The target is a CBS domain-containing protein from the Terrabacteria group.

Target sequence: MKVREAMAKTLSSAKKSDKVIDVAKKMKQEDAGFIPVVEDGGVVIGVITDRDIVIRCIAEGHDPRSESAEHLMSRDVTKVDPNDDIEDAARTMERDEIRRLPVIENGRLVGVLSHGNLVQATKNKTAAKVTEGVTRGA

Starting binder sequence: MSREELEELIEDFQDLVALVRKRAIREGRRNPGSPYLDLFLEVFRQIYKALKRIKRKFLEEGDIEAAEEIQEEIEKLQEVFREMADILRQ

Predicted structure:
Amino acid sequence: MKVREAMAKTLSSAKKSDKVIDVAKKMKQEDAGFIPVVEDGGVVIGVITDRDIVIRCIAEGHDPRSESAEHLMSRDVTKVDPNDDIEDAARTMERDEIRRLPVIENGRLVGVLSHGNLVQATKNKTAAKVTEGVTRGA
Amino acid sequence: MSREELEELIEDFQDLVALVRKRAIREGRRNPGSPYLDLFLEVFRQIYKALKRIKRKFLEEGDIEAAEEIQEEIEKLQEVFREMADILRQ
Repeated sequence: MKVREAMAKTLSSAKKSDKVIDVAKKMKQEDAGFIPVVEDGGVVIGVITDRDIVIRCIAEGHDPRSESAEHLMSRDVTKVDPNDDIEDAARTMERDEIRRLPVIENGRLVGVLSHGNLVQATKNKTAAKVTEGVTRGA
Repeated sequence: MSREELEELIEDFQDLVALVRKRAIREGRRNPGSPYLDLFLEVFRQIYKALKRIKRKFLEEGDIEAAEEIQEEIEKLQEVFREMADILRQ
């Protein structure tokens, strides 16, 4: 199964000029612990996590109402391609201890793959395999 | 400052506290005894300092009503801090 078959296509993102407080509001709206930062055309340039806001902004005495997303974001984005196998994406999530991955194709954000998407896709793959075995044996 | 600007300021701090609280609870559940738990308590202290600074500015400007509204937020934050300190002692 490919990542594009399991991923969610509904996306929230931030612009590099957004204030960190606005990124936090997007996280609340989406019930999400990370927000991709994009330029025009959906080109991904970074990611901000709720941990980044807490640890690298607020705990260091910076003001999230004045600090920009560009200034806080991590440019080294852990990502997957829509054509990757979901098993490879699962290993990436386990290795890096993350529950959501941006799905990026040609530099553009095309979806988000969550741990929940993986669990659901794995159940569907297992159910389909049982059905196929029954049909063949009949 | 306008009433609308004060309400936005208060909402921004409420949203920050909620985000920090949610993240701290998650960390405490996943990694009891994590050294990062003290950093969450420090984050609450930084928000407290910011609110106190804002309250002092309103008092200096003579805006007693705004200062009292900020004081209410400080008291709410102190309750969150006590809750988090109890949870994070585990």

All structures and binding effects here are computed rather than measured, so they may be mistaken.

Round 1. Each variant is compared with the parent, the best design so far. At first this is the starting binder, which cannot be placed reliably on the target, so its contacts are unknown. If V43F were made in its second helix, would binding suffer?

Prediction: Yes, binding is expected to suffer, and the change is dropped. The variant has no dependable placement either, but one possibility is that position 43 has too little room for an aromatic ring.

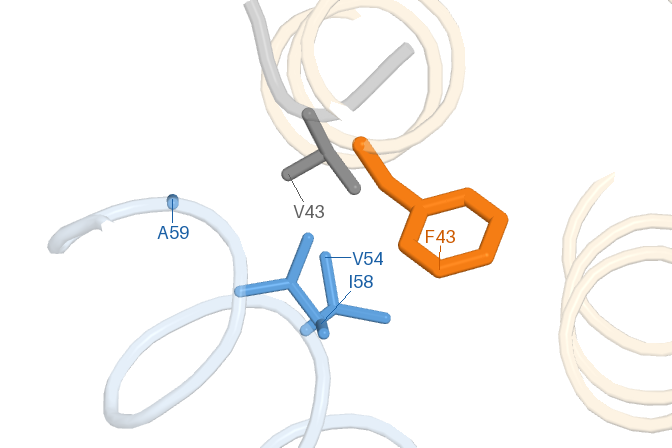
V43F is shown with the old side chain in gray, the new one in orange, and target residues Val54, Ile58 and Ala59 in blue. Here and below, any dashes link polar atoms that lie close in one sampled model; the text goes by what most predictions agree on, which may be fewer bonds.

Round 2. L39M replaces a branched side chain on the binder's second helix with a more flexible one. Does it damage binding?

Prediction: It doesn't; modelled binding is about the same, and the parent stays. Contacts remain uncertain. Leucine and methionine are both hydrophobic and similar in size, which may make them interchangeable here.

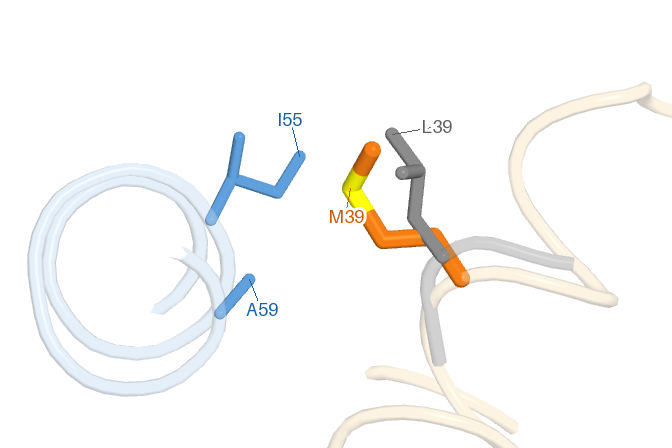
L39M is shown with target residues Ile55 and Ala59.

Round 3. K57E turns a positive charge negative farther along the binder's second helix. Is this variant worth pursuing for binding?

Prediction: No, it is predicted to bind worse, so Lys57 is kept. Without a trustworthy model of the complex, there are no contacts to explain the loss.

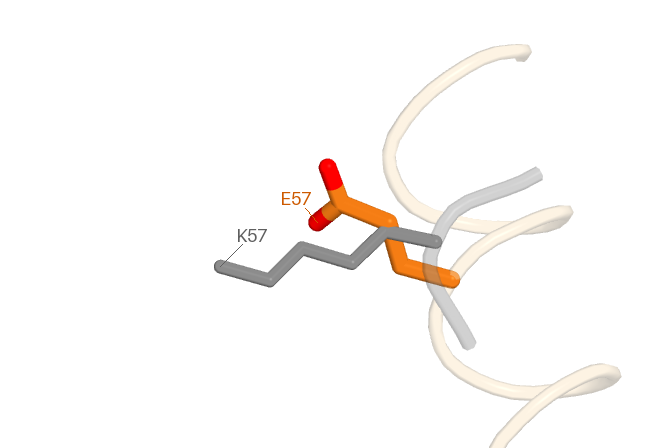
K57E is shown with no target residue near enough to draw.

Round 4. Lys22 carries a positive charge on the binder's first helix. If K22H is introduced, does binding go down?

Prediction: Yes, computed binding drops, and the change is set aside. The binder's placement is still unresolved. Histidine is shorter and mostly uncharged at neutral pH, so lysine's reach or charge may matter.

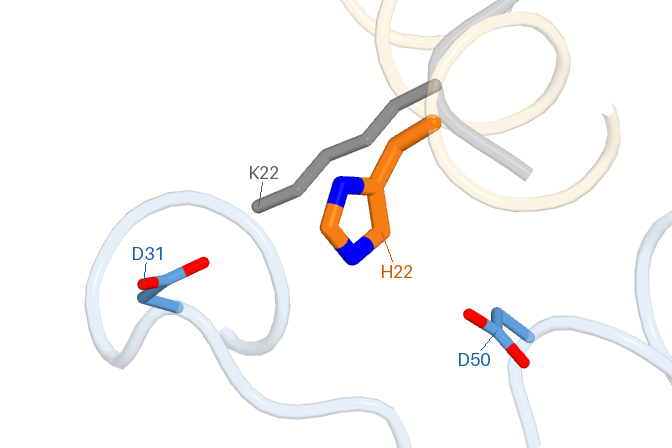
K22H appears with the target's Asp31 and Asp50.

Round 5. Asp15 is a short, acidic residue on the binder's first helix. How would binding shift if the binder took on D15K?

Prediction: It is expected to weaken, so Asp15 stays. No contacts can be assigned with confidence, though a negative charge may suit this position better than a positive one.

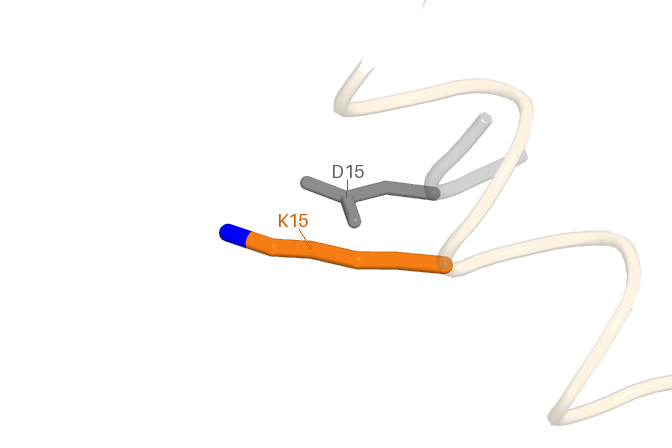
D15K is shown with the old binder overlaid on the new pose and no target residue close enough to draw.

Round 6. D12R swaps another acid on the binder's first helix for a long, basic side chain. Does the variant hold onto the target as well as the parent?

Prediction: No, it is modelled as holding on less well and is not kept. Its position on the target is unclear, but the loss would make sense if binder residue 12 faced positive charge.

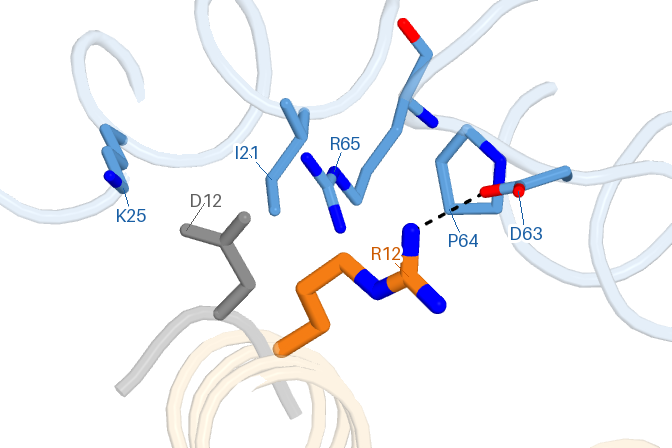
D12R is shown with target residues Ile21, Lys25, Asp63, Pro64 and Arg65.

Round 7. If R23E were made, reversing a positive charge on the binder's first helix, would binding suffer?

Prediction: No, it is expected to hold roughly steady, and the parent is unchanged. Since neither design docks convincingly, this says little about what binder Arg23 might do in a well-formed interface.

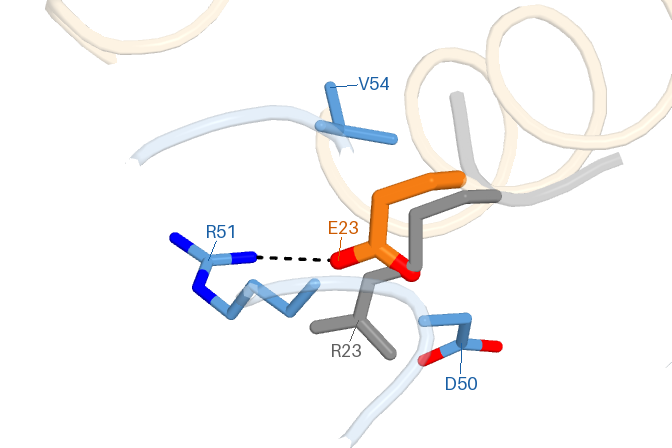
R23E appears with the target's Asp50, Arg51 and Val54.

Round 8. V43M puts a longer, flexible hydrophobic side chain on the binder's second helix. Does it damage binding?

Prediction: It does; predicted binding suffers, and the change is dropped. Contacts are again uncertain. Methionine and phenylalanine are both larger than valine and both rank below it, which suggests limited space.

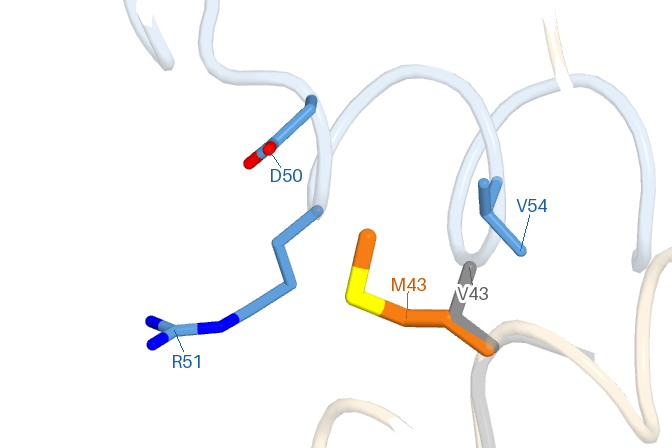
V43M is shown with the old binder overlaid on the new pose, alongside target residues Asp50, Arg51 and Val54.

Round 9. F13Y adds a hydroxyl to a ring on the binder's first helix whose contacts are unknown. Is this variant worth pursuing for binding?

Prediction: Yes, it is predicted to bind better and becomes the parent. The binder now has a credible placement, with Tyr13 lying against target Arg65. Aromatic rings pair well with arginine, and the more polar tyrosine may suit this charged neighbor better, although no hydrogen bond to it is seen.

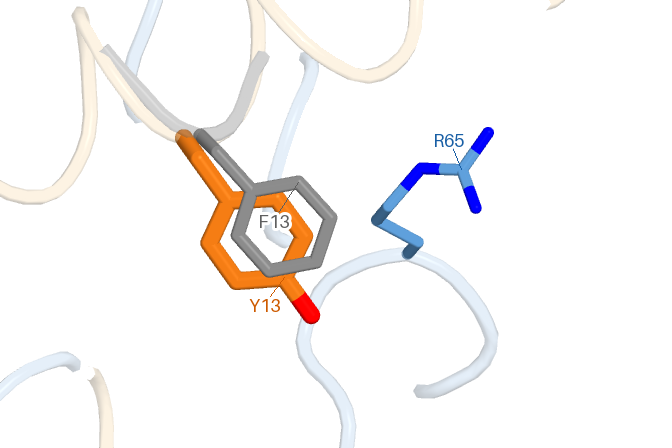
F13Y is shown with the target's Arg65.

Round 10. In the new parent, Phe40 on the second helix rests against target Val54. If F40P is introduced, does binding go down?

Prediction: Yes, computed binding drops, so Phe40 stays. The variant can no longer be placed reliably. Proline removes a large hydrophobic surface and tends to disrupt helices, and either effect could be responsible.

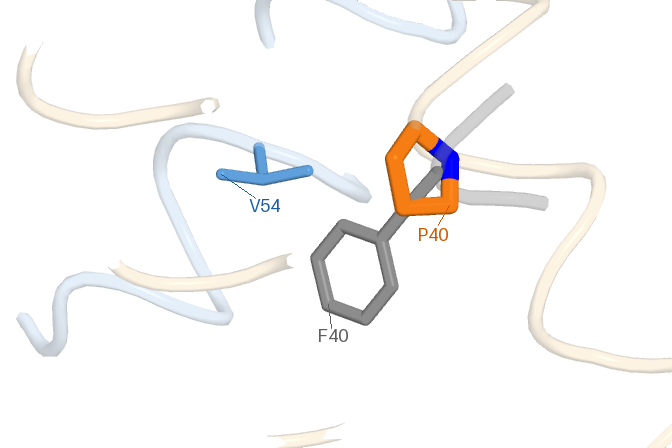
F40P appears with target residue Val54.

Round 11. Leu16, on the binder's first helix, nestles against target Ile21 and Pro64. How would binding shift with L16K?

Prediction: It is expected to weaken greatly, and Leu16 is kept. The binder again loses its defined placement, probably because a charged lysine is costly to bury against these nonpolar side chains.

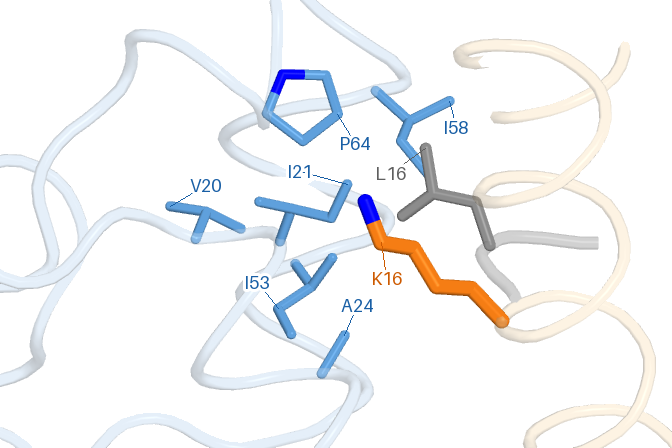
L16K is shown with target residues Val20, Ile21, Ala24, Ile53, Ile58 and Pro64.

Round 12. Arg30, on the binder's first helix, lies against target Arg99, bringing two positive charges together. Does the R30E variant hold onto the target as well as the parent?

Prediction: Yes, about as well in the model, and the parent stays. Glu30 only grazes target Arg99, and binder Ile47 loses contact with target Ile58. Any relief from repulsion may be offset by lost packing, or the position may simply matter little.

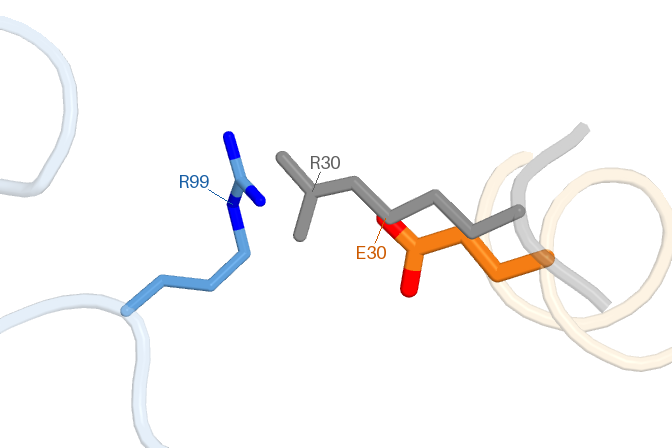
R30E appears with the target's Arg99.

Round 13. Tyr36, on the binder's second helix, hydrogen-bonds to target Arg51 and leans on both that residue and Ile55. If Y36E were made, would binding suffer?

Prediction: No, predicted binding improves greatly, and F13Y+Y36E becomes the parent. Glu36 forms a salt bridge with target Arg51. A full negative charge is probably a better partner for this arginine than tyrosine's neutral hydroxyl, enough to outweigh losing the ring.

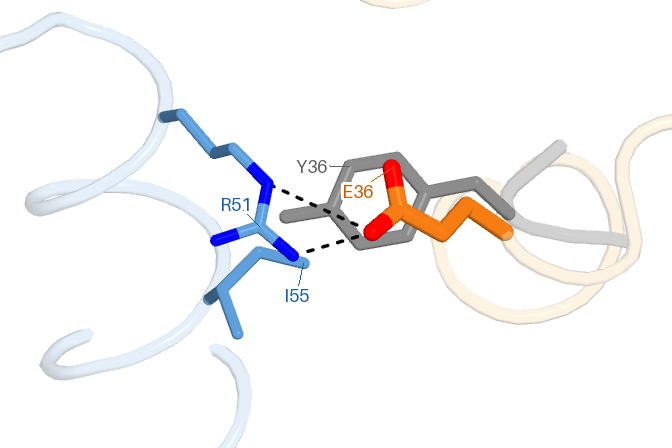
Y36E is shown with target residues Arg51 and Ile55.

Round 14. One helical turn along, binder Leu39 touches target Ile55. Does L39D damage binding?

Prediction: It does; modelled binding suffers, so Leu39 stays. Asp39 still touches Ile55, and binder Leu19 gains contact with target Ile53. An acid is nonetheless a poor match for isoleucine, and since methionine is tolerated in round 2, this position seems to favor hydrophobic side chains.

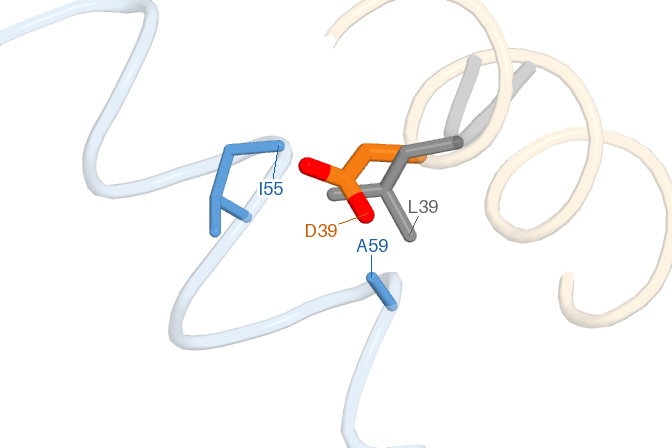
L39D appears with the target's Ile55 and Ala59.

Round 15. Ala50, on the binder's second helix, makes no consistent contact with the target. Is the A50D variant worth pursuing for binding?

Prediction: No, it is predicted to bind far worse and is dropped. The new aspartate has no lasting target contact either, yet the interface shifts. Binder Tyr13, Val43 and Ile47 lose touch with target Arg65, Ala59 and Ile58, respectively, while binder Asp15 and Leu19 meet target Lys25 and Met27. The added charge may disturb how the binder's own helices fit together.

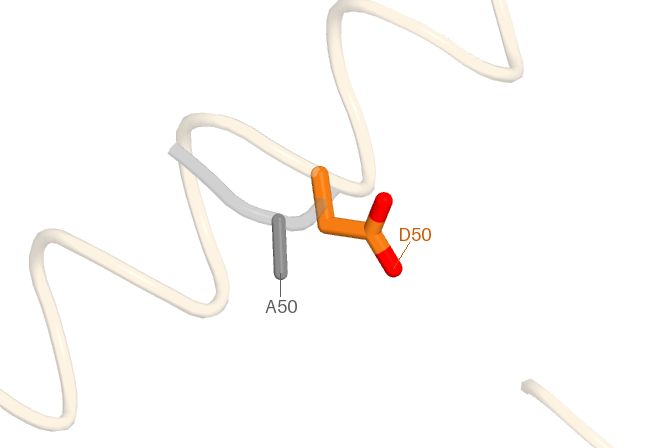
The binder's A50D change is shown with no target residue near enough to draw.

Round 16. Leu9, on the binder's first helix, sits against target Arg65. If L9A is introduced, does binding go down?

Prediction: Yes, computed binding drops, and Leu9 is kept. Ala9 scarcely reaches Arg65, and binder Ile47 comes away from target Ile58. Leucine's length probably helps cover the nonpolar stem of the arginine.

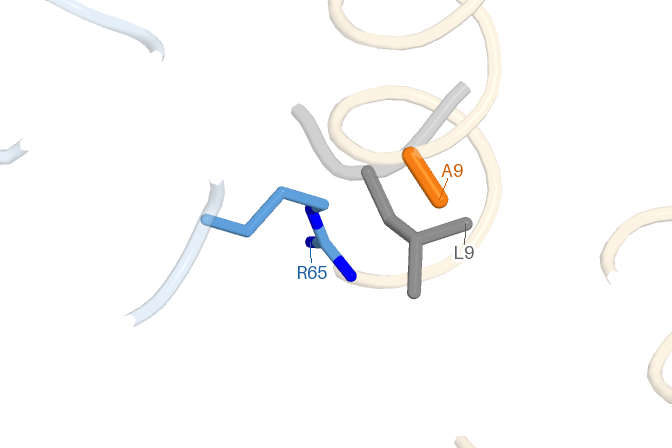
L9A is shown with target residue Arg65.

Round 17. In the current parent, Val43 on the second helix contacts target Val54, Ile58 and Ala59. How would binding shift if the binder took on V43A?

Prediction: It is expected to strengthen greatly, and the change is carried forward. Ala43 gives up Val54 but keeps Ile58 and Ala59. Binder Asp15 gains a salt bridge with target Lys25, while binder Leu19 and Glu42 settle against target Ile53 and Ala59, respectively. The smaller side chain likely lets the binder sit closer, consistent with the losses from phenylalanine and methionine.

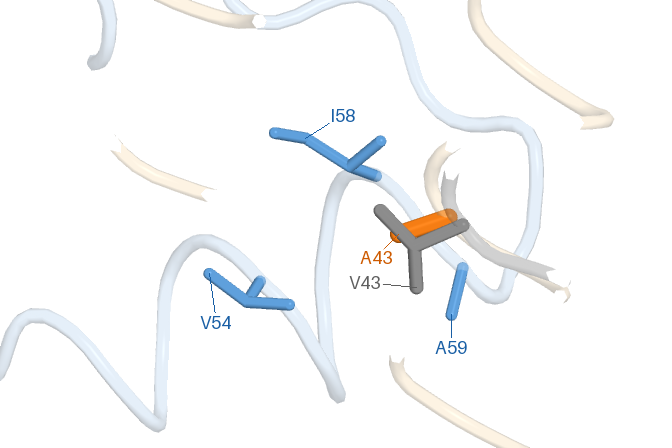
V43A appears with the target's Val54, Ile58 and Ala59.

Round 18. With F13Y+Y36E+V43A as the parent, binder Arg30 still lies against the like-charged target Arg99. Does the R30E variant hold on as well in this setting?

Prediction: Yes, modelled binding is about the same, and the parent stays. Glu30 makes no persistent target contact. A neutral result in both parents suggests that this position contributes little overall.

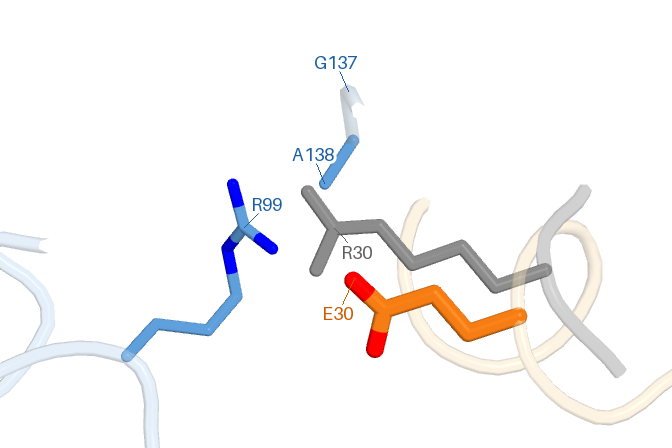
R30E is shown with target residues Arg99, Gly137 and Ala138.

The best design in the series is F13Y+Y36E+V43A, which has a confidently modelled interface and is predicted to bind far better than the starting binder.

Final sequence: MSREELEELIEDYQDLVALVRKRAIREGRRNPGSPELDLFLEAFRQIYKALKRIKRKFLEEGDIEAAEEIQEEIEKLQEVFREMADILRQ

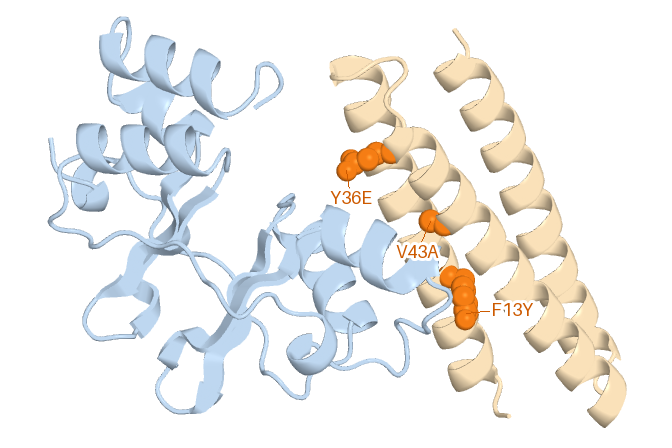
The whole final complex is shown with the target in pale blue, the binder in pale orange, and side chains that differ from the start as orange spheres.

The predictions favor a binder that lays two helices over the target's hydrophobic patch. On the first helix, Leu16 covers target Ile21, Ile58 and Pro64, Leu19 meets target Ala24 and Ile53, and Val20 meets target Val54. On the second, Leu39 and Phe40 cover target Ile55, Phe40 also reaches Val54, and Ile47 touches target Ile58. Binder positions 16, 39 and 40 do best with sizeable hydrophobic side chains, whereas position 43, facing target Ile58 and Ala59, does best with a small one. Beside target Arg65, the favored binder residues are Leu9 and Tyr13.

Around this patch, the models favor complementary charges. Binder Glu36 pairs with target Arg51, binder Asp12 with target Lys25 and Arg65, binder Asp15 with target Lys25 and Lys28, and binder Lys22 with target Asp31. These pairings may explain the losses from D12R, D15K and K22H, although those variants have no reliable structures. Binder Arg23 and Arg26 both bridge to target Asp50, but their importance is less certain, since R23E is neutral in the starting binder and Arg26 is untested.

The predictions argue against bulk at binder position 43, charge at 16 or 39, proline at 40, a short side chain at 9, and reversed charges at 12 or 15. They also disfavor acids at binder positions 50 and 57, even though neither is part of the final interface.